The target is the HalOD1 output domain-containing protein from Halostella.

Target sequence: MTVKRQATNRGRGEDDPDEPASTERARIGDPESYETASAAVVAALAEARNVDPTDLPPLFDWVDPDALDSVVRAATVRFRYAELLVTASADAVVVRDPAD

Starting binder sequence: SNYMSMEEFIEAMIEFIKKYAPMSEEMAEEMKENFREIMEAYADEEKVDEAMEAMKALVKLYFGKNEELLEEFAKFLEENKEVIREILKDLKNQ

Predicted complex (target, then binder):
């Protein structure tokens, strides 16, 4: 039995020196395939927490989902869901543990 | 001509919001970044109404249960619509 390690360094760019180091927990790379940006965010959060989406605390406890859908149409937005940092745009939803 | 920069207007929006809701420095910086993203996404003076709708949505995102803030912020943006238009025009021409 041969153990294979696939480690590539391509695309490993934290090229923003002003952004604190953080750990990416989940990524939705095609948020437009979801009915709404909020649905993509819920899916990303469920992945980050390794739970079924119905087990998540309601998104509305932190952010208004209708407002989220509205902003993401053309802009990137960052917000907190509990201890997690969410970055949402039409191109991707990324969930991270915040630095510090 | 408008002499107020994008960054100065973003600071004015944050200071306005602080009159109605508590805001940590971390949240203020996050909101400033979000406002900047909105204005850059709508960098065109013909999109001022869309930019204003997005900025109102951003405040609703954080403070959706604060009806007074939502109403007063909408008025604040309308009173400064020409300032916003000039900022978007300047961004378009960069």
């Amino acid at each position: 039995m041969t153990v294979k390690r696939q480690a590539t360094n391509r695309g490993r760019g934290e090229d923003d020196p002003d952004e604190p180091a953080s750990t990416e927990r989940a990524r939705i790379g095609d948020p437009e395939s979801y009915e709404t940006a909020s649905a993509a965010v819920v899916a990303a959060l469920a992945e980050a927490r390794n739970v079924d989406p119905t087990d998540l605390p309601p998104l509305f406890d932190w952010v208004d989902p209708d407002a989220l859908d509205s902003v993401v149409r053309a802009a990137t937005v960052r917000f907190r869901y509990a201890e997690l940092l969410v970055t949402a745009s039409a191109d991707a939803v990324v969930v991270r543990d915040p630095a510090d | 001509s408008n002499y107020m920069s994008m960054e100065e207007f973003i600071e004015a929006m944050i200071e306005f919001i602080k009159k109605y809701a508590p805001m940590s420095e971390e949240m203020a910086e996050e909101m400033k970044e979000n406002f900047r993203e909105i204005m850059e996404a709508y960098a065109d003076e013909e999109k001022v109404d869309e930019a204003m709708e997005a900025m109102k949505a951003l405040v609703k995102l954080y403070f959706g249960k604060n009806e007074e803030l939502l109403e007063e912020f909408a008025k604040f943006l309308e009173e400064n619509k020409e300032v916003i238009r000039e900022i978007l025009k300047d961004l378009k021409n960069q």

Every structure and every effect on binding described here comes from computation rather than measurement.

The first variant is p.Leu61Ala+p.Tyr62Pro. Binder Leu61 lies against target Val63, Ala67 and Leu68 and shares a backbone hydrogen bond with Asp64, while binder Tyr62 hydrogen-bonds to the backbone of target Arg78. If these changes are applied, predicted binding falls sharply. Ala61 keeps only the backbone bond, and Pro62 merely grazes the target. Lost hydrophobic contact and a proline inside a helix could both contribute. The starting design remains the template.

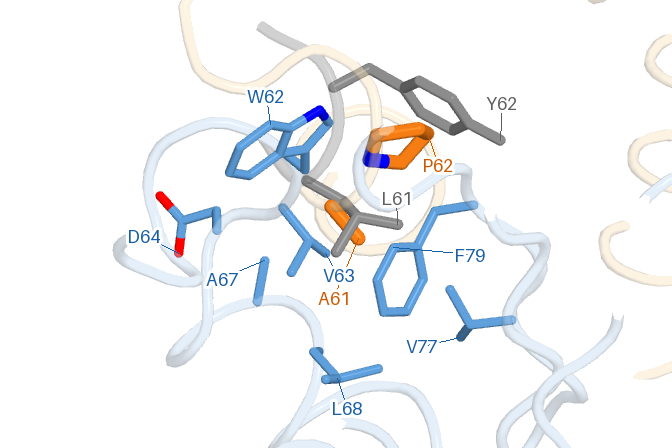
Changes p.Leu61Ala+p.Tyr62Pro near target Val63, Asp64, Ala67, Leu68 and Phe79, with old side chains gray, new ones orange and target residues blue. Throughout, dashed lines are the polar contacts of just the one model drawn; the discussion ignores those that don't recur across predictions.

Next is p.Glu30Gln+p.Asn34Thr+p.Asp90Glu. Binder Glu30 contacts target Arg78 and Phe79, bonding to the latter's backbone. Binder Asn34 meets target Val77 and bonds to the Arg78 backbone, while Asp90 has no steady partner. For this variant, predicted affinity improves greatly, and it becomes the template. Gln30 takes over the Arg78 backbone bond, Thr34 touches only lightly, and binder Glu37 gains contact with target Ala75 and a bond to the Thr76 backbone. The second helix may fit the target's strand better, though no single change can be credited.

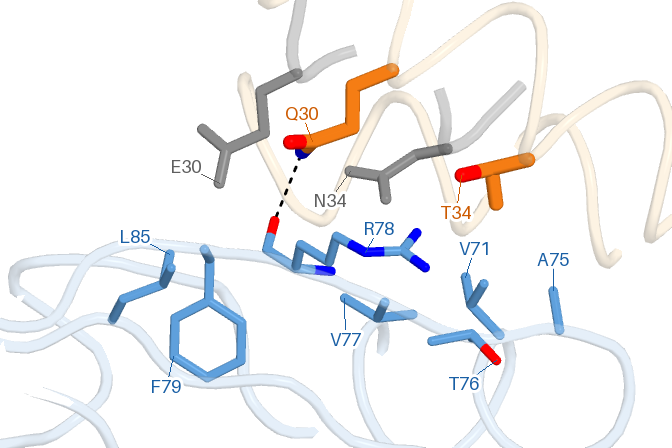
Changes p.Glu30Gln+p.Asn34Thr beside target Thr76, Val77, Arg78 and Phe79.

Binder Leu58, in the third helix, rests against target Val71. The change p.Leu58Phe makes predicted binding much weaker. Phe58 still reaches Val71, but binder Gln30 loses its backbone bond and Ala57 its contact with target Ala67. The ring is probably too bulky here and shifts its neighbours.

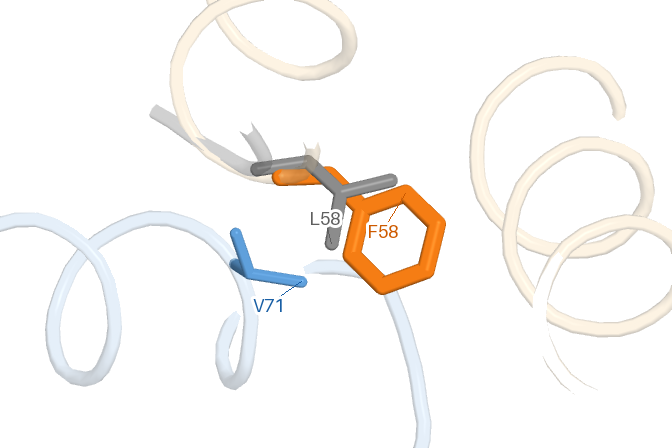
Change p.Leu58Phe beside target Val71.

The change p.Tyr62Asn replaces the tyrosine that bonds to the backbone of target Arg78. The predicted verdict is neutral, so the template stays. Asn62 finds no steady partner, and binder Gln30 also loses its bond to Arg78. Neither bond appears essential.

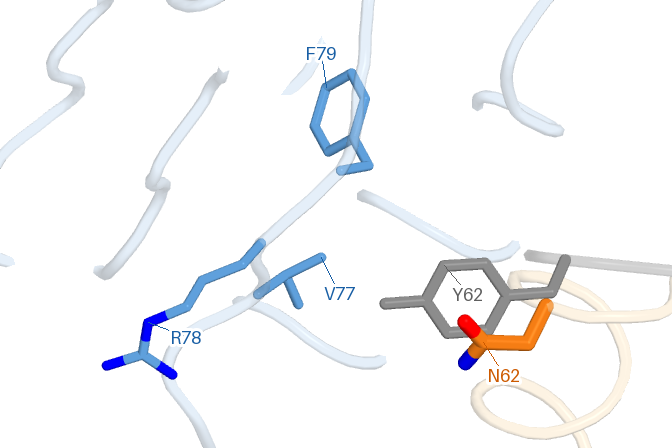
Change p.Tyr62Asn near target Val77, Arg78 and Phe79.

Binder Glu33 forms a salt bridge with target Arg78 in the starting design but has no steady contact in the template. If p.Glu33Tyr is applied, predicted binding stays flat. Tyr33 does not engage the target either, so the ring seems to add nothing.

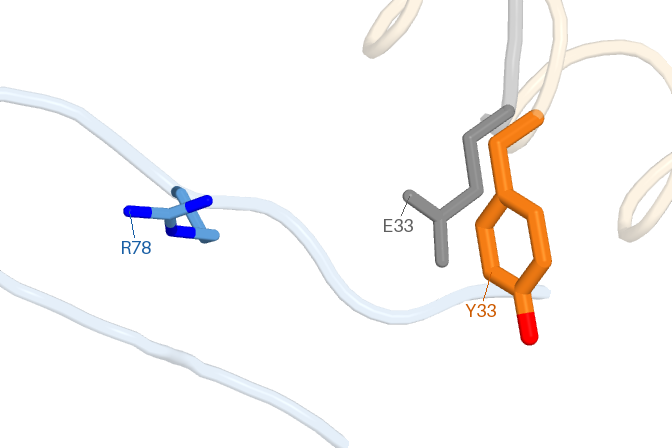
Change p.Glu33Tyr near target Arg78.

The variant p.Leu58Tyr+p.Lys60Tyr replaces the leucine against target Val71 and the lysine lying along target Asp64 and Ala67. Its predicted affinity declines steeply. Tyr58 still meets Val71, Tyr60 retains only Asp64, and binder Gln30 loses its backbone bond. The resemblance to p.Leu58Phe suggests that a ring at 58 is again the problem, although Tyr60 may share the cost.

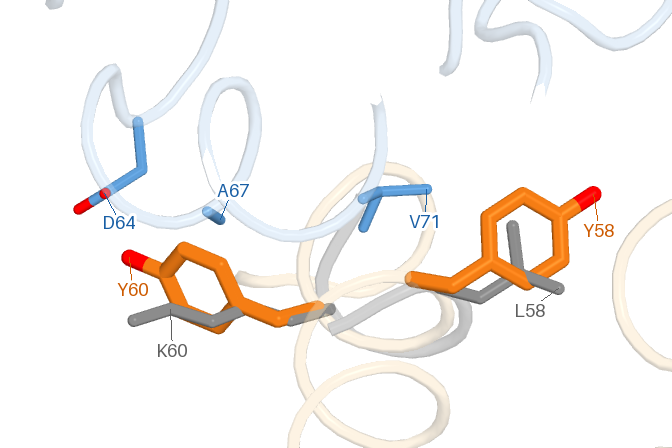
Changes p.Leu58Tyr+p.Lys60Tyr near target Asp64, Ala67 and Val71, with the old binder laid onto the new pose.

Binder Gln30 hydrogen-bonds to the backbone of target Arg78. The change p.Gln30Phe makes predicted binding stronger and enters the template. Phe30 lies against target Arg78 and Leu85. Binder Glu26 gains a salt bridge with target Arg80, and Thr34 a bond to the target's Thr76 backbone. Covering leucine and the hydrocarbon stretch of arginine with a ring is probably worth more than the exposed hydrogen bond it replaces.

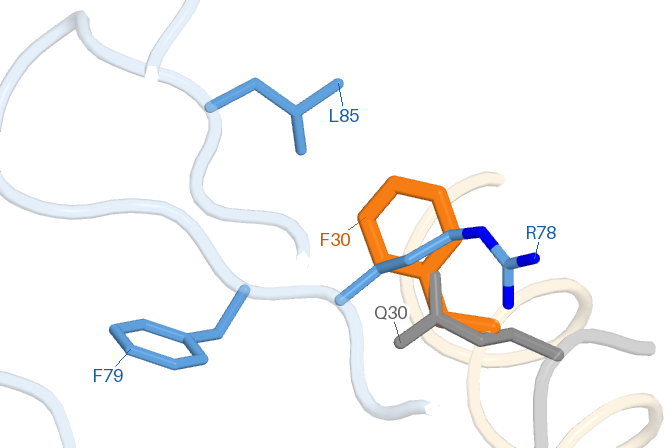
Change p.Gln30Phe beside target Arg78, Phe79 and Leu85.

In p.Tyr42Arg+p.Ala57Gly+p.Leu58Phe, the outgoing Tyr42 contacts target Ala74, Ala57 brushes Ala67, Ser70 and Val71, and Leu58 rests on Val71. The predicted verdict is a large loss. No reliable bound arrangement emerges, so new contacts cannot be read. Phe58 is already costly alone, and glycine may loosen the helix further.

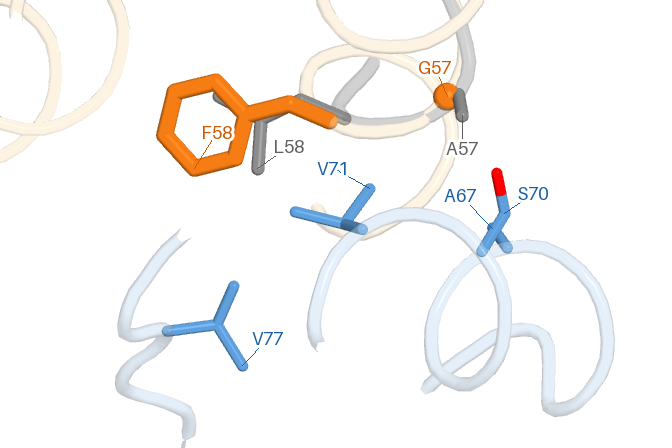
Changes p.Ala57Gly+p.Leu58Phe near target Ala67, Ser70, Val71 and Val77.

The variant p.Thr34Leu+p.Glu37Asn+p.Tyr62Trp alters three residues that bond to the target's backbone: Thr34 and Glu37 at Thr76, and Tyr62 at Arg78. Glu37 also touches target Ala75. If these changes are applied, predicted binding drops a long way. The model cannot place the binder with confidence. Larger side chains at 34 and 62 might crowd the strand, but the cause is unresolved.

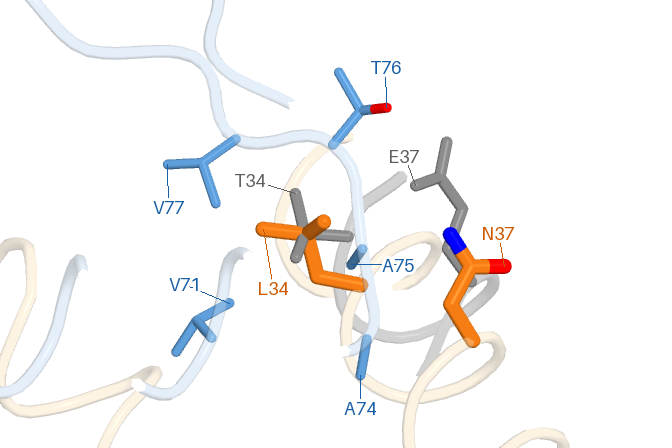
Changes p.Thr34Leu+p.Glu37Asn near target Ala74, Ala75, Thr76 and Val77.

With p.Phe30Asn+p.Thr34Ala+p.Tyr62Phe, the binder gives up the ring against target Arg78 and Leu85 and the hydroxyl groups of the residues bonding to the Thr76 and Arg78 backbone. Predicted affinity holds steady, and the template is kept. Asn30 touches Arg78 and bonds to its backbone, Ala34 makes only glancing contact, and Phe62 meets target Phe79. These new contacts may offset the losses, so a ring at 30 is not the only workable arrangement.

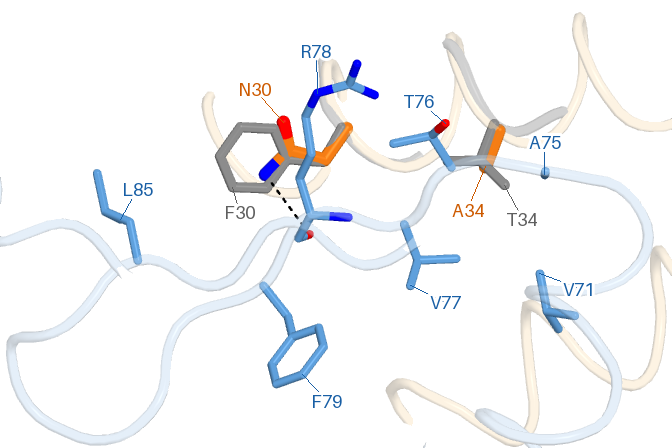
Changes p.Phe30Asn+p.Thr34Ala near target Ala75, Thr76, Arg78 and Leu85.

Binder Ala54 only just reaches target Val71, and Glu90 has no steady target contact. The variant p.Ala54Lys+p.Glu90Asp makes predicted binding stronger and becomes the template. Lys54 lies along target Ser70 and hydrogen-bonds to it, despite the like charge of target Arg73 nearby. Binder Glu33 regains its salt bridge with target Arg78, and Leu61 now reaches target Val71. Asp90 remains out of contact, so the longer reach at 54 is the likelier cause, though it is not tested alone.

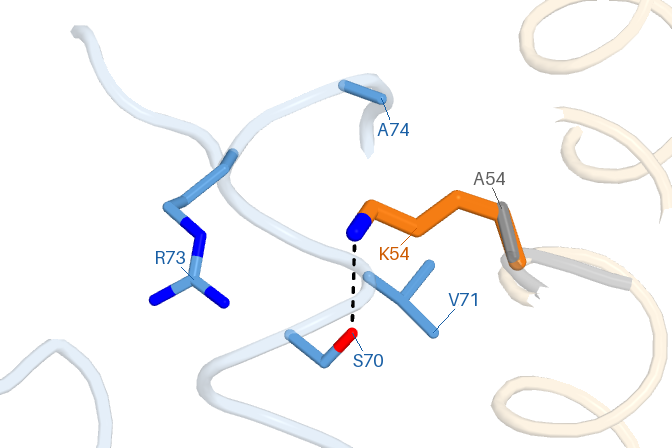
Change p.Ala54Lys beside target Ser70, Val71, Arg73 and Ala74.

Binder Leu61 now sits among target Val63, Ala67, Leu68, Val71 and Val77, with its backbone bonded to Asp64. For p.Leu61Ile, the predicted verdict is neutral, and leucine stays. Ile61 keeps all these contacts, although binder Leu58 loses touch with Val71. This hydrophobic patch seems to accept either shape at the same size.

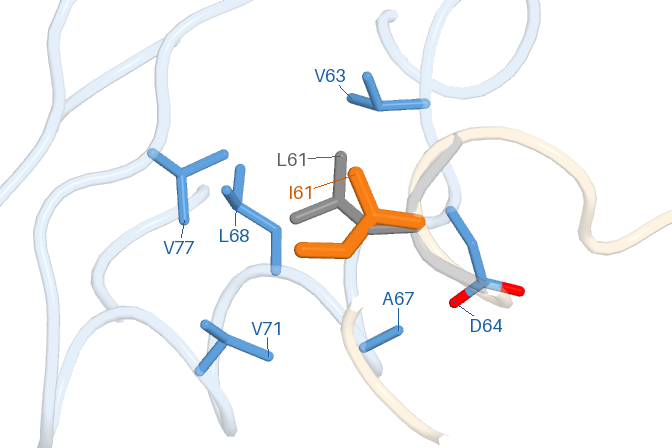
Change p.Leu61Ile among target Val63, Asp64, Ala67, Leu68, Val71 and Val77.

The variant p.Phe30Asp+p.Lys60Tyr+p.Lys65Trp replaces the ring that now covers target Arg78, Phe79 and Leu85, the lysine along Asp64 and Ala67, and the loop lysine against target Phe60. If it is applied, predicted binding goes down. Asp30 retains only Arg78, Tyr60 keeps both partners, and Trp65 finds no steady contact. Reduced nonpolar coverage at 30 and 65 is a plausible cause, but their shares cannot be separated.

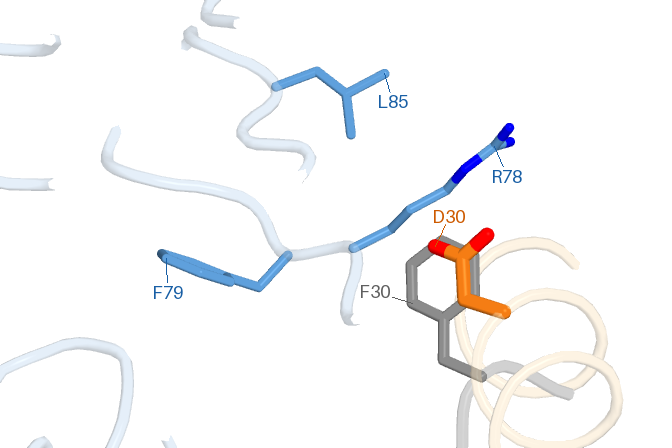
Change p.Phe30Asp beside target Arg78, Phe79 and Leu85.

Binder Glu33 pairs with target Arg78, and Lys54 bonds to target Ser70 close to Arg73. For the p.Glu33Asp+p.Lys54Glu variant, predicted affinity is essentially unchanged, and the template stays. Asp33 keeps the salt bridge and Glu54 the hydrogen bond. Reversing the charge near Arg73 brings no evident benefit, which suggests that reaching Ser70 matters more than the sign of the charge.

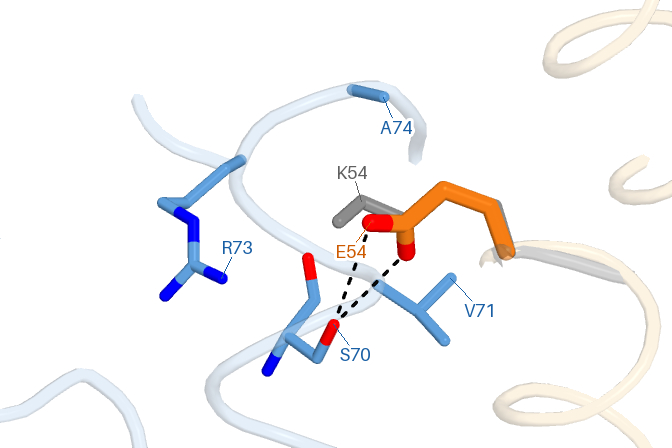
Change p.Lys54Glu beside target Ser70 and Arg73.

Binder Lys60 runs along target Asp64 and Ala67, and Lys65 leans on target Phe60. The variant p.Lys60Arg+p.Lys65Gln makes predicted binding no different and is not carried forward. Arg60 forms a salt bridge with Asp64 and still touches Ala67, while Gln65 only skims Phe60. Either a gain and a loss cancel, or both contacts count for little.

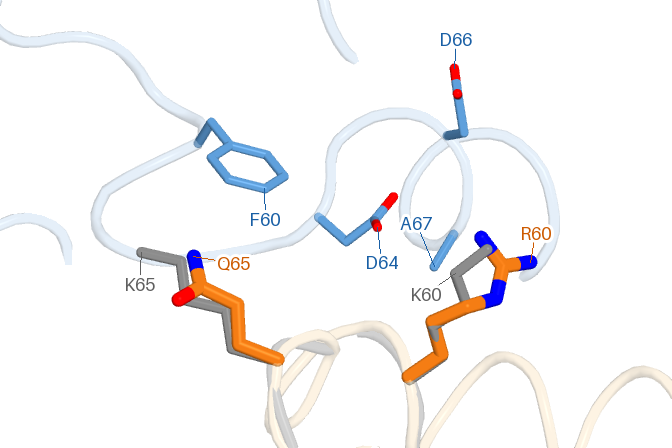
Changes p.Lys60Arg+p.Lys65Gln near target Phe60, Asp64 and Ala67, with the old binder laid onto the new pose.

The variant p.Tyr42His+p.Leu61Arg replaces the loop tyrosine against target Ala74 and the leucine in the hydrophobic patch. The predicted verdict is a heavy loss, with no trustworthy placement of the binder. Pushing a charged arginine among the target's valines and leucine is the likely difficulty, though a contribution from His42 cannot be excluded.

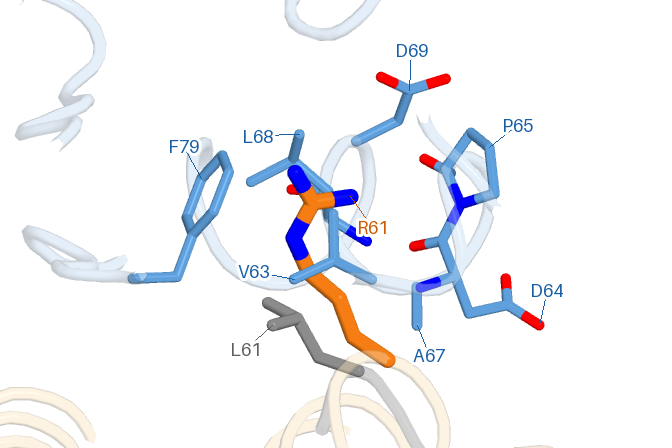
Change p.Leu61Arg near target Val63, Asp64, Ala67 and Leu68, with the variant laid onto the earlier design's pose.

The change p.Glu33Asp, now on its own, shortens the acid paired with target Arg78. If it is applied, predicted binding stays level, and glutamate is kept. Asp33 still makes the salt bridge, probably because the flexible arginine can accommodate either length.

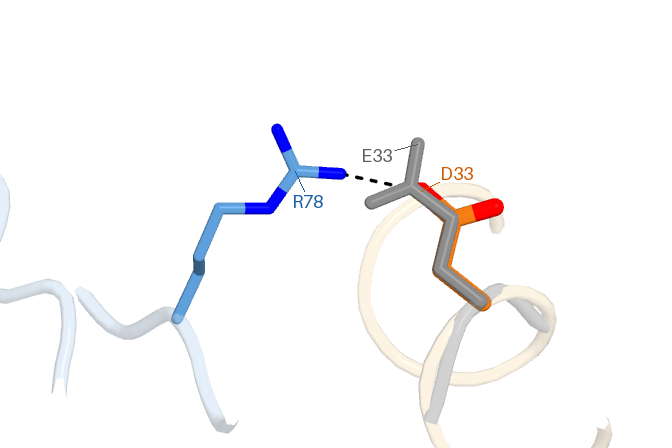
Change p.Glu33Asp beside target Arg78.

In p.Phe30Leu+p.Leu61Ser, the outgoing Phe30 covers target Arg78, Phe79 and Leu85, and Leu61 fills the patch between target Val63 and Val77. For this variant, predicted affinity declines. Leu30 reaches only Arg78. Ser61 keeps the Asp64 bond and adds bonds to the backbone of target Ala67 and Leu68, while binder Leu58 and Tyr62 pick up contact with target Val77. These additions apparently do not repay the hydrophobic contact lost at the two sites.

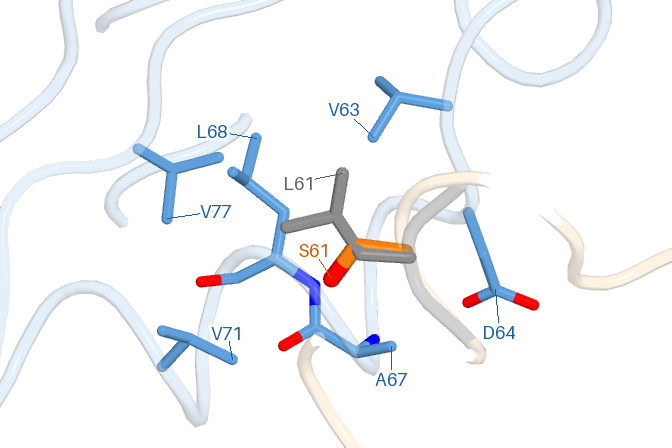
Change p.Leu61Ser among target Val63, Asp64, Ala67, Leu68, Val71 and Val77.

The best design overall is the template established by p.Ala54Lys+p.Glu90Asp. Position 90 is back to its original residue, so the net difference from the start is p.Glu30Phe+p.Asn34Thr+p.Ala54Lys. It is predicted to bind much more strongly than the starting design, and its interface is modelled with confidence.

Final binder sequence: SNYMSMEEFIEAMIEFIKKYAPMSEEMAEFMKETFREIMEAYADEEKVDEAMEKMKALVKLYFGKNEELLEEFAKFLEENKEVIREILKDLKNQ

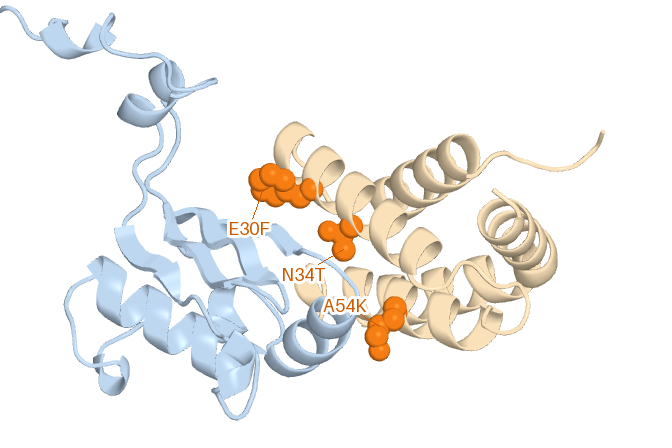
The whole final complex, with the target pale blue, the binder pale orange and side chains that differ from the start as orange spheres.

Against this target, the predictions favor medium-sized aliphatic side chains on the binder's third helix. Position 61 suits leucine or isoleucine, covering target Val63, Ala67, Leu68, Val71 and Val77 while its backbone bonds to Asp64. Position 58 suits leucine against target Val71. At 54, a long polar residue that reaches target Ser70 is favored, with either charge apparently acceptable.

Along the target's strand, the predictions favor phenylalanine at binder position 30, over target Arg78, Phe79 and Leu85, although asparagine holds level alongside other changes. Thr34 and Glu37 bond to the target's Thr76 backbone, with alanine at 34 also tolerated in combination. Acids at 26 and 33 pair with target Arg80 and Arg78, and either acid serves at 33. Binder position 62 accepts asparagine, and positions 60 and 65 accept arginine and glutamine together. Binder Tyr42, against target Ala74, is never changed alone, so its importance remains open.

The predictions argue against aromatic rings at 58 and against small or charged residues at 61, although the latter appear only in combined changes. Proline or tryptophan at 62 and glycine at 57 likewise occur only in variants predicted to bind far more weakly. Extra hydrogen bonds and salt bridges do not reliably raise predicted affinity, so the hydrophobic fit is the first thing to preserve.